Side-chain changes in an antibody Fv modelled against a TF-B3 domain-containing protein

The target was a TF-B3 domain-containing protein from Acereae, possibly a single domain of it.

Target sequence: MEIFSKFLTETDIKARLTVPTHALMHFNMPVGDNNVELFPRDSDGNEWRFRCYTRPNGHPKPAFTTGWLDFVRVKGLQIGDQVTFSNEDEAGVVPQYRIRATRTITLFGEQHVIDLPQQFAPNA

Starting Fv, numbered sequentially along each chain: VH: EVQLVQSGAEVKKPGSSVKVSCKASGYTYFSLIISWVRQAPGQGLEWMGEIDTIYGSTYYAQKFQGRVTITADESTSTAYMELSSLRSEDTAVYYCAREPGIVLLSKLYWGQGTLVTVSS VL: NFMLTQPHSVSESPGKTVTISCTRSSGRIGRSYVQWYQQRPGSAPTTVIYRNNRRPSGVPDRFSGSIDSSSNSASLTISGLKTEDEADYYCQSSDSSGTIKVFGGGTKLTVL

Predicted starting complex, target first:
């Protein structure tokens, strides 16, 4: 089940991933907290740790903060690339999040969506 | 390889404050979460709090709320833990540790520890 | 808040297998990741298991971690026990947000 999909902006590349507010209902944010950790798996099978932060009361304006810029660097994300965030097991107590990073290219007059592979080896 | 190098041992009087530094080197990622953990003589590990060095977000254990302040200087890749209103029970080895901001890391690193002795 | 309870000490002979338990007092053990740390006397702790059952590079595969939802506990298992495994072992987990951390009381492993 897709939770959200968006095309990346300059803010998303340089600072944090701005997340649609409707996505929060899928993250199991603890009552009274402004932060939750999410562990999505990417197309290469690597697991990522993101902290999703919200503002207290009023306009939540959720964002992926901790971990996000490392994902941008490792995948070589650029403005206009697409990120799709989904949950494979919505009925389960433990979510099975997936994150997919894609770029649309044109080959022989036809558009193709390609998955963006890891561009850099993470520091082990 | 990631290294965490802490400031040297300190001897403090009750009622004073201590500020311990933790300099990180050898990493290539933007996100770096530095935690502080202490260990009193003959005792177990006790989590004090953490900072995300990019966003400045801090979280503290309830026991230390109001007495601990964790800060970071991104330009020098250094985190600091300041503990105020010291008492003899605060005598401990204080560790900084790098928590995974990126799950791809398979190894956590701890600093060498800083002994803080609080004595009258 | 919650506590993580470990046995104070365990002992076993070289070549044998030991299991160290870590029981969570409230909230479900499986909703937060569990880490395990080894600490030899006079040394800083090192990670032997992270995220329930994963080993950092350099940690032998005779170290393994598991979760038991029915007893609300995590376990560290060390097979083929060696004298160098003699150390204190701590489990660690977090609250539901993942930001507040708690250590178990620690277990002294003696290898006889």
């Amino acid at each position: 089940m897709e939770i959200f999909s968006k095309f990346l902006t300059e803010t998303d590349i340089k600072a944090r991933l701005t997340v649609p507010t409707h996505a929060l209902m899928h993250f199991n944010m603890p009552v009274g907290d402004n932060n939750v950790e999410l562990f999505p798996r990417d197309s290469d099978g690597n697991e990522w740790r993101f902290r999703c932060y919200t503002r207290p009361n009023g306009h939540p304006k959720p964002a992926f903060t901790t971990g996000w810029l490392d994902f941008v660097r490792v995948k070589g994300l650029q403005i206009g690339d697409q990120v799709t965030f989904s949950n494979e097991d919505e009925a389960g107590v433990v979510p099975q999040y997936r994150i997919r990073a894609t770029r649309t290219i044109t080959l022989f007059g036809e558009q193709h969506v390609i998955d963006l592979p890891q561009q850099f080896a993470p520091n082990a | 390889e990631v290294q965490l190098v802490q400031s040297g041992a300190e001897v403090k009087k009750p009622g004073s404050s201590v500020k311990v530094s933790c300099k990180a080197s050898g990493y290539t990622y933007f996100s770096l979460i530095i935690s502080w953990v202490r260990q009193a003589p003959g005792q177990g590990l006790e989590w004090m709090g953490e900072i995300d060095t990019i966003y400045g977000s801090t979280y503290y254990a309830q026991k230390f709320q109001g007495r601990v302040t964790i800060t970071a200087d991104e330009s020098t890749s250094t985190a600091y833990m300041e503990l105020s209103s010291l008492r003899s029970e605060d005598t401990a080895v204080y560790y900084c540790a790098r928590e995974p901001g990126i799950v791809l890391l398979s190894k956590l690193y701890w600093g060498q520890g800083t002994l803080v002795t609080v004595s009258s | 808040n919650f506590m993580l309870t470990q046995p104070h000490s365990v002992s076993e002979s070289p070549g044998k297998t030991v299991t160290i338990s870590c029981t969570r007092s409230s909230g479900r053990i499986g909703r937060s990741y569990v880490q395990w740390y080894q600490q030899r006397p006079g040394s800083a702790p090192t990670t032997v298991i992270y995220r329930n059952n994963r080993r950092p590079s350099g940690v032998p595969d005779r170290f393994s971690g598991s979760i038991d939802s029915s007893s609300n506990s995590a376990s560290l298992t060390i097979s083929g026990l060696k004298t160098e495994d003699e150390a204190d072992y701590y489990c660690q987990s977090s609250d539901s947000s993942g930001t507040i951390k708690v250590f178990g009381g620690g277990t002294k492993l003696t290898v006889l």

All structures and binding effects described here were inferred by computation, and none was observed experimentally.

The first mutant changed R to K at VL position 51 and G to D at VL position 98. VL R51 had rested against target F39 and formed a salt bridge with target E47, while VL G98 had grazed target E37 and R51. Predicted binding was far weaker, and the starting Fv remained the working design. The mutant could not be placed reliably on the target, so its contacts were unknown. Lysine may have been a poor substitute for arginine's flat guanidinium group, or the aspartate may have been repelled by target E37.

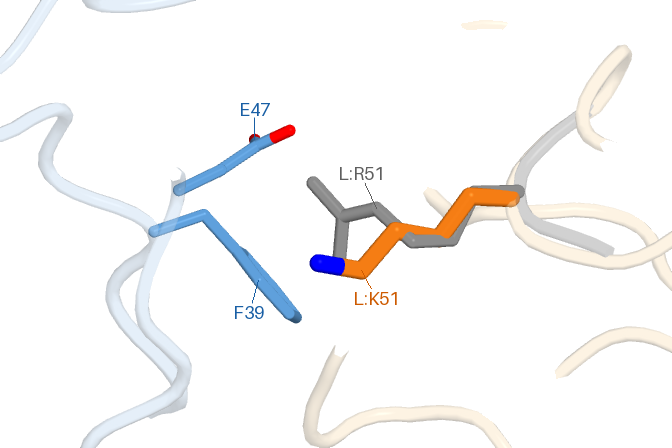
R to K at VL position 51, overlaid on the earlier design's pose near target F39 and E47, with the old side chain gray, the new one orange and target residues blue. Throughout, dashed lines are the polar contacts of just the one model drawn; the text goes by what most predictions agree on, which may be fewer bonds.

The second mutant changed G to T at VH position 101, in CDR-H3, where glycine had made only slight contact with target R49 and G67. Predicted binding became stronger, and this mutant became the working design. The threonine made a backbone-to-backbone hydrogen bond with target R49, packed against G67 and hydrogen-bonded to D70, although VH V103 lost its packing on target R49. A small branched side chain with a hydroxyl probably filled unused space and steadied the loop while giving the aspartate a partner.

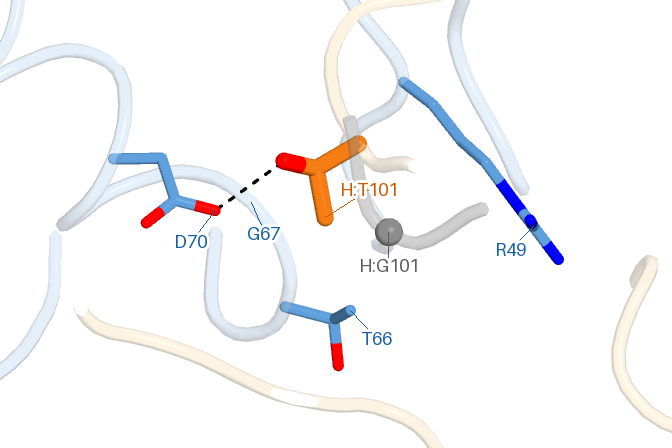
G to T at VH position 101, with target R49, T66, G67 and D70.

Next came T to I at VH position 28, together with R to D at VL position 31. In the working design, VH T28 hydrogen-bonded to target N123, and VL R31 brushed target N28. The pair weakened predicted binding and was set aside. The isoleucine found no lasting partner, and the aspartate only skimmed target V93. Loss of the threonine hydroxyl was a plausible cause, but the charge reversal in VL could also have contributed.

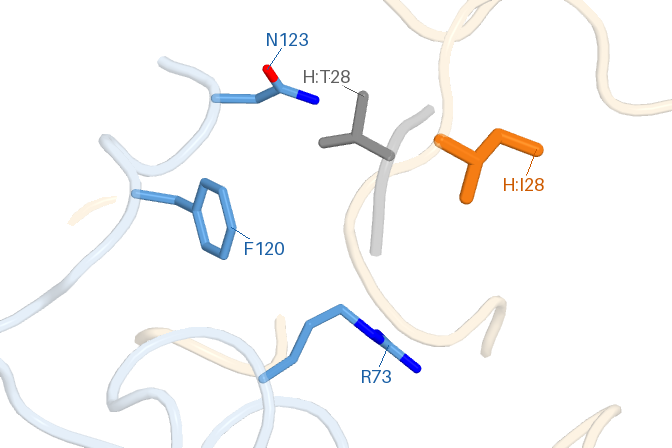
T to I at VH position 28, with target R73, F120 and N123.

The fourth mutant changed R to S at VL position 28, a CDR-L1 site without persistent target contact. Predicted binding was essentially unchanged, and the arginine was retained. Serine did not engage the target either, which suggested that this side chain lay outside the interface.

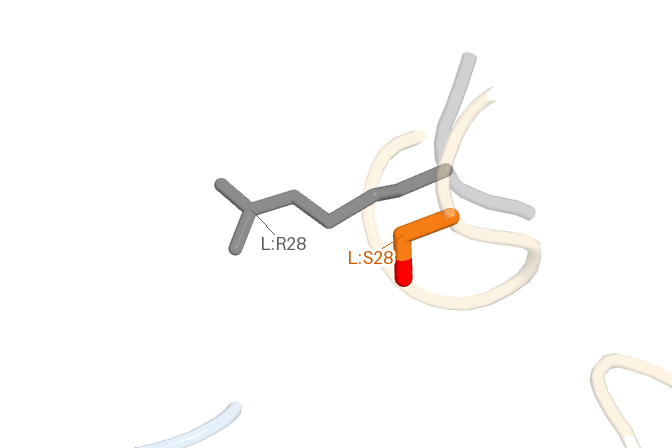
R to S at VL position 28, with no target residue near enough to show.

The fifth mutant changed Y to F at VH position 29, in CDR-H1, where tyrosine had lightly touched target D70 and R73. Binding was predicted to be weaker, so tyrosine stayed. Phenylalanine held no stable contact with the target. Because the two residues differ only by a hydroxyl, that group may have helped position the ring, though such faint contacts did not fully explain the loss.

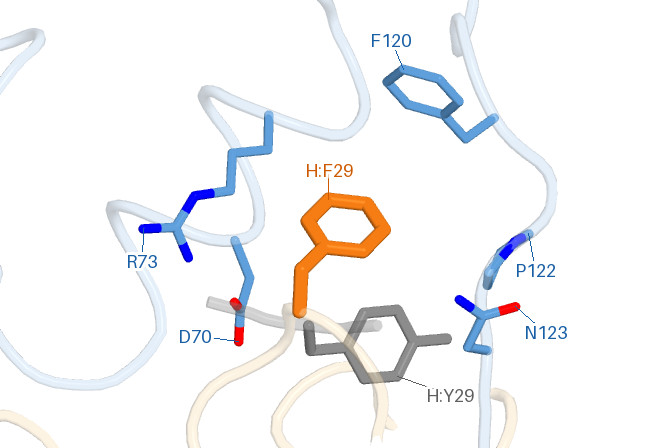
Y to F at VH position 29, with target D70, R73, F120, P122 and N123.

The sixth mutant combined V to E at VH position 103 with S to R at VL position 32. The valine had packed against target F39 and E47 and shared a backbone hydrogen bond with E47, whereas the serine had no regular partner. Stronger predicted binding followed, and both changes entered the working design. VH E103 kept the backbone bond, added another hydrogen bond to the backbone of target E47 and formed a salt bridge with target R41. VL R32 reached the backbone of target E37 with a hydrogen bond. These polar links apparently outweighed the cost of placing a negative charge near target E47 and of losing some CDR-L3 packing on target P30 and N35. The gain could not be assigned to either change alone.

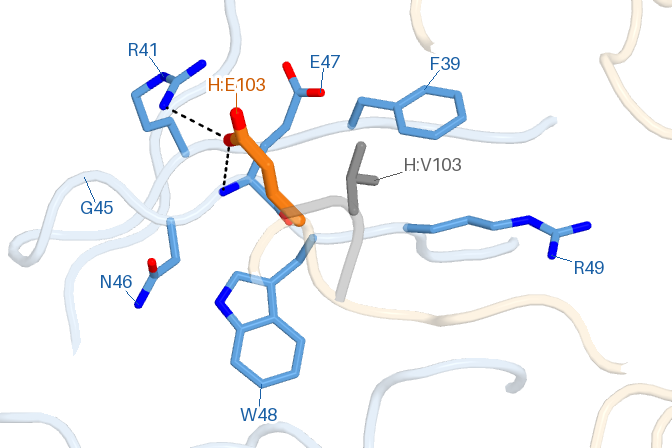
V to E at VH position 103, with target residues including F39, R41, E47 and R49.

The change of R to S at VL position 28 was then repeated in this new background, where the arginine still had no sustained contact with the target. Predicted binding stayed about level, and the change was not kept. Serine again made no stable contact, consistent with a peripheral position.

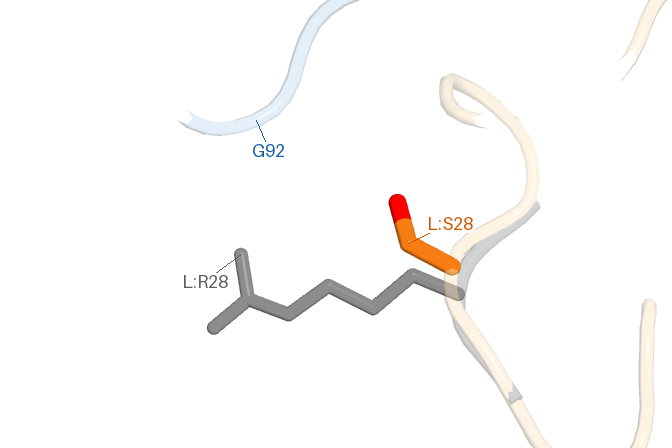
R to S at VL position 28, with target G92.

The eighth mutant changed T to A at VH position 53, a CDR-H2 residue that had not consistently touched the target. Predicted binding was stronger, and the alanine was carried forward. It made no steady contact itself, but its neighbor VH I54 now packed against target L69. The benefit was probably indirect, with the smaller side chain letting the loop settle so that two hydrophobic residues could meet.

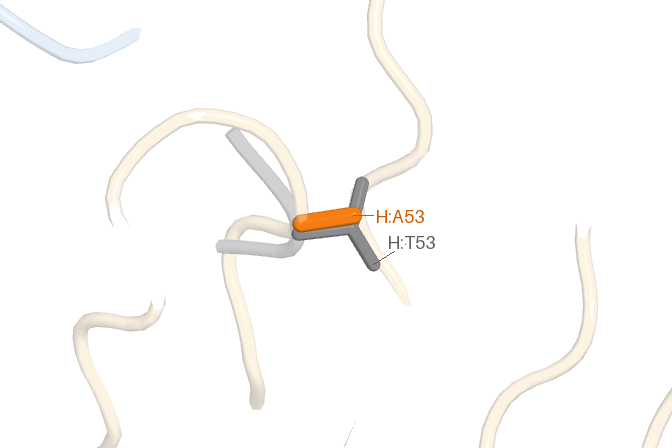
T to A at VH position 53, with no target residue within drawing range.

The ninth mutant changed Y to F at VH position 29 and E back to V at VH position 103. By now VH Y29 lay against target R73, hydrogen-bonding to it through its own backbone and also reaching the R73 backbone with its side chain. VH E103 held the salt bridge to target R41 and the bonds to E47. The result was weaker predicted binding, and neither change was adopted. Phenylalanine packed instead against target D70, V74, P122, N123 and A124, while valine recovered contact with target F39 but could not form the salt bridge. Both changes traded polar bonds for packing, which seemed a poor exchange, although their separate shares were unknown.

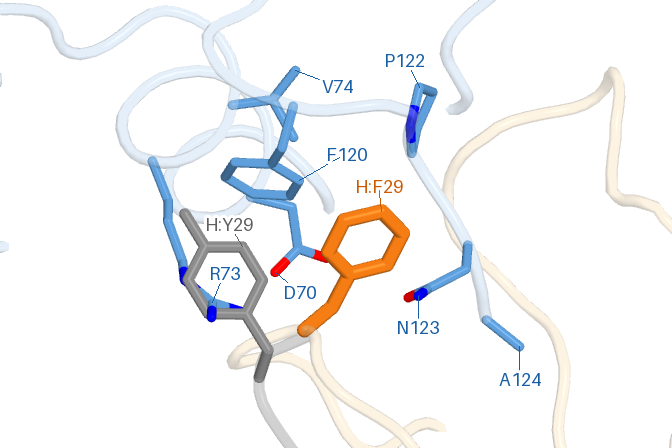
Y to F at VH position 29, with target residues including D70, R73, V74 and P122.

The tenth mutant changed T to H at VL position 99, in CDR-L3, where threonine had hydrogen-bonded to target N35. Predicted binding was much weaker, and the working design kept its threonine. Histidine leaned on target N35 without that bond. Other contacts disappeared too, including the packing of VL S97 on target P30 and of VL R51 on target E47. The bulkier ring probably could not reproduce the hydroxyl's geometry and disturbed how the Fv sat.

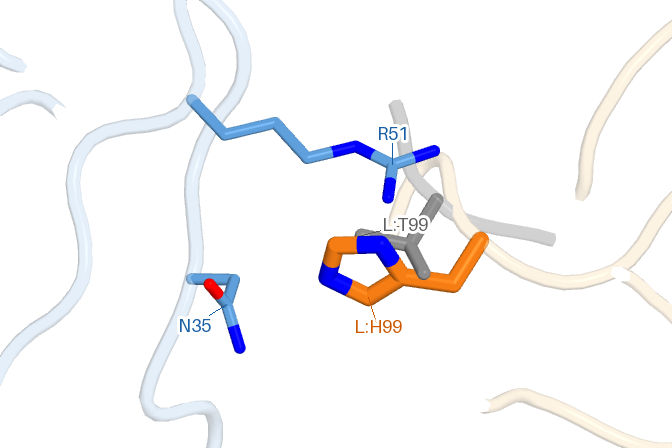
T to H at VL position 99, with target N35 and R51.

The following mutant paired Y to L at VH position 29 with R to K at VL position 54. The tyrosine had packed and hydrogen-bonded at target R73, and the arginine had sat near the like charge of target R41. Together the changes gave weaker predicted binding and were dropped. Leucine scarcely reached target R73, and lysine had no settled contact. Any relief of repulsion was likely too small to offset the lost tyrosine contacts, though neither change was tested alone.

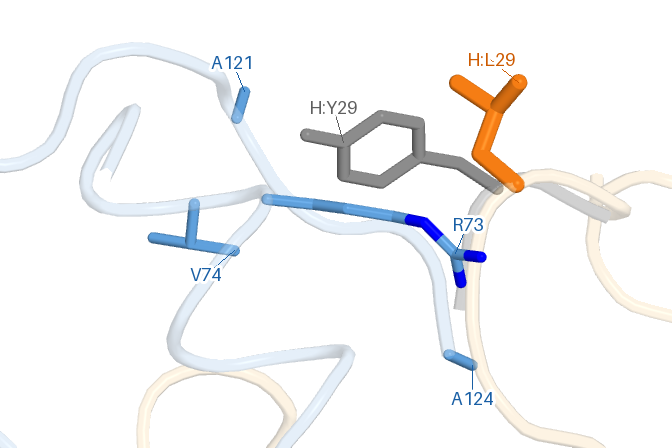
Y to L at VH position 29, with target R73, V74, A121 and A124.

The twelfth mutant changed Y to W at VH position 29, replacing the same partner of target R73. Predicted binding weakened, and tyrosine was retained. Tryptophan spread across target W48, D70, V74 and P122 and hydrogen-bonded to the backbone of N123, but it no longer held R73. VH I54 also lost its packing on target L69. Taken with phenylalanine and leucine, this suggested that tyrosine's particular shape and polar tip mattered more than hydrophobic surface.

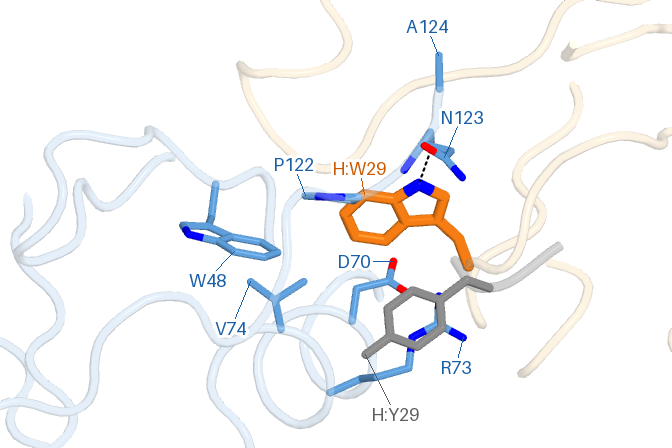
Y to W at VH position 29, with target residues including W48, R73, V74, P122 and N123.

The thirteenth mutant changed I to L at VH position 33, where isoleucine had packed against target T66. There was little difference in predicted binding, and isoleucine stayed. Leucine made only glancing contact with target R49, R51 and T66. Meanwhile target R49 lost its salt bridge with VH E50 but gained a hydrogen bond to the backbone of VH P100, so losses and gains may have cancelled.

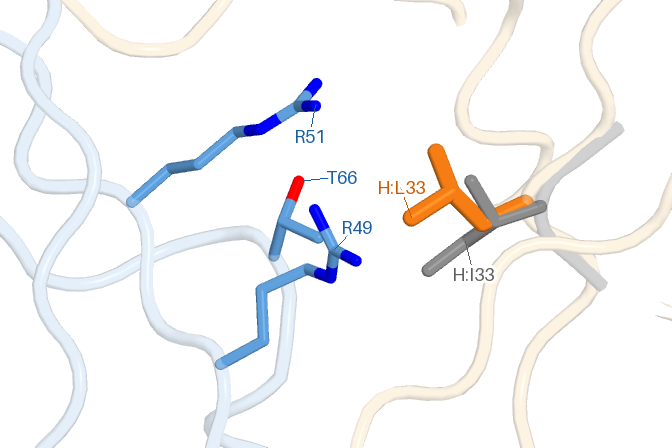
I to L at VH position 33, with target R49, R51 and T66.

Another mutant changed P to L at VH position 100, where proline had just brushed target R49. Predicted binding was about the same, and the change was not carried forward. Leucine formed no lasting contact, so the site seemed to contribute little directly. VH L104 lost its packing on target N46, and VH Y29 lost its hydrogen bond to the target R73 backbone, suggesting that this bond alone did not explain the preference for tyrosine.

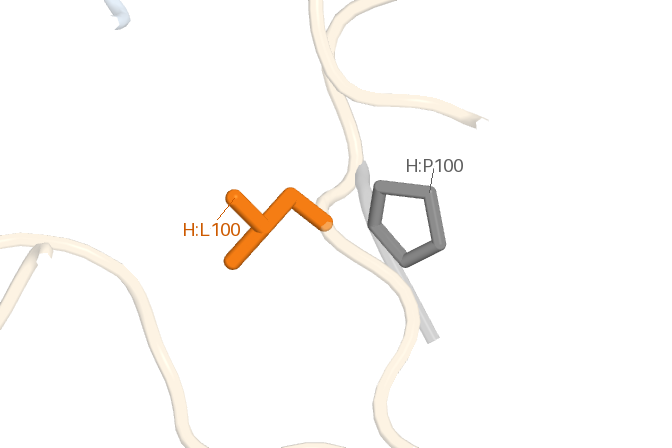
P to L at VH position 100, with no target residue close enough to appear.

The fifteenth mutant changed I to W at VH position 102 and K to Y at VL position 101. The isoleucine had packed against target N46 and W48, and the lysine had formed a salt bridge with target E37 while lying near the positive R49 and R51. Predicted binding came out weaker, and both changes were discarded. Tryptophan contacted target W48, V74, Q118 and P122, and tyrosine hydrogen-bonded to target R49. However, the lysine's salt bridge was gone, as was that between VH E50 and target R49. Added aromatic contact perhaps failed to repay the disrupted charge network, but the two changes could not be judged separately.

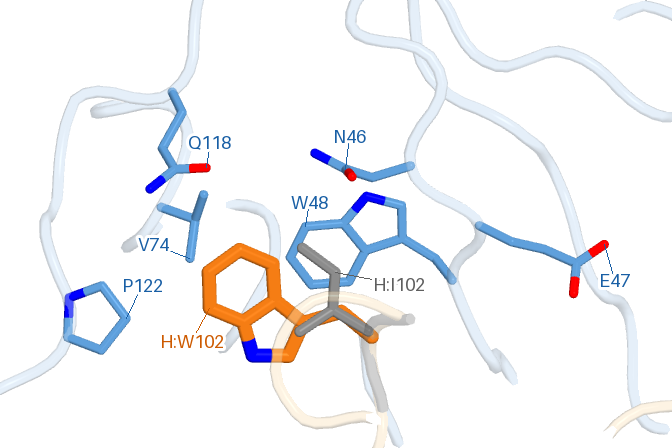
I to W at VH position 102, with target N46, E47, W48, V74, Q118 and P122.

The best design overall was the eighth mutant, which differed from the start by VH A53, T101 and E103 and VL R32. Its predicted binding was far stronger than that of the starting Fv, and its interface was modelled with confidence.

Final sequence: VH: EVQLVQSGAEVKKPGSSVKVSCKASGYTYFSLIISWVRQAPGQGLEWMGEIDAIYGSTYYAQKFQGRVTITADESTSTAYMELSSLRSEDTAVYYCAREPTIELLSKLYWGQGTLVTVSS VL: NFMLTQPHSVSESPGKTVTISCTRSSGRIGRRYVQWYQQRPGSAPTTVIYRNNRRPSGVPDRFSGSIDSSSNSASLTISGLKTEDEADYYCQSSDSSGTIKVFGGGTKLTVL

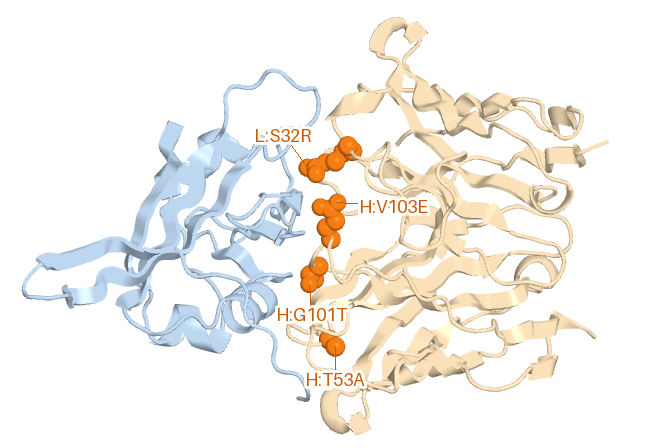
The whole final complex, with the target pale blue, the binder pale orange and the side chains that differ from the start as orange spheres.

Against this target, the predictions favored well-placed polar groups over added bulk. In CDR-H3 they favored threonine at VH 101, beside target R49, G67 and D70. Glutamate at VH 103, facing target R41, was favored in combination with arginine at VL 32, reaching the target E37 backbone. They also favored tyrosine at VH 29 against target R73, a compact hydrogen-bonding residue at VL 99 against target N35, and a small side chain at VH 53. Less certainly, because the evidence came from paired changes, they supported keeping VL R51 and K101 opposite target E47 and E37, along with VL G98 and VH T28 and I102. VL 28, VH 33 and VH 100 tolerated the replacements tried. The changes to avoid, by these predictions, were histidine at VL 99, phenylalanine, leucine or tryptophan at VH 29, and those that gave up salt bridges or hydrogen bonds merely for more packing.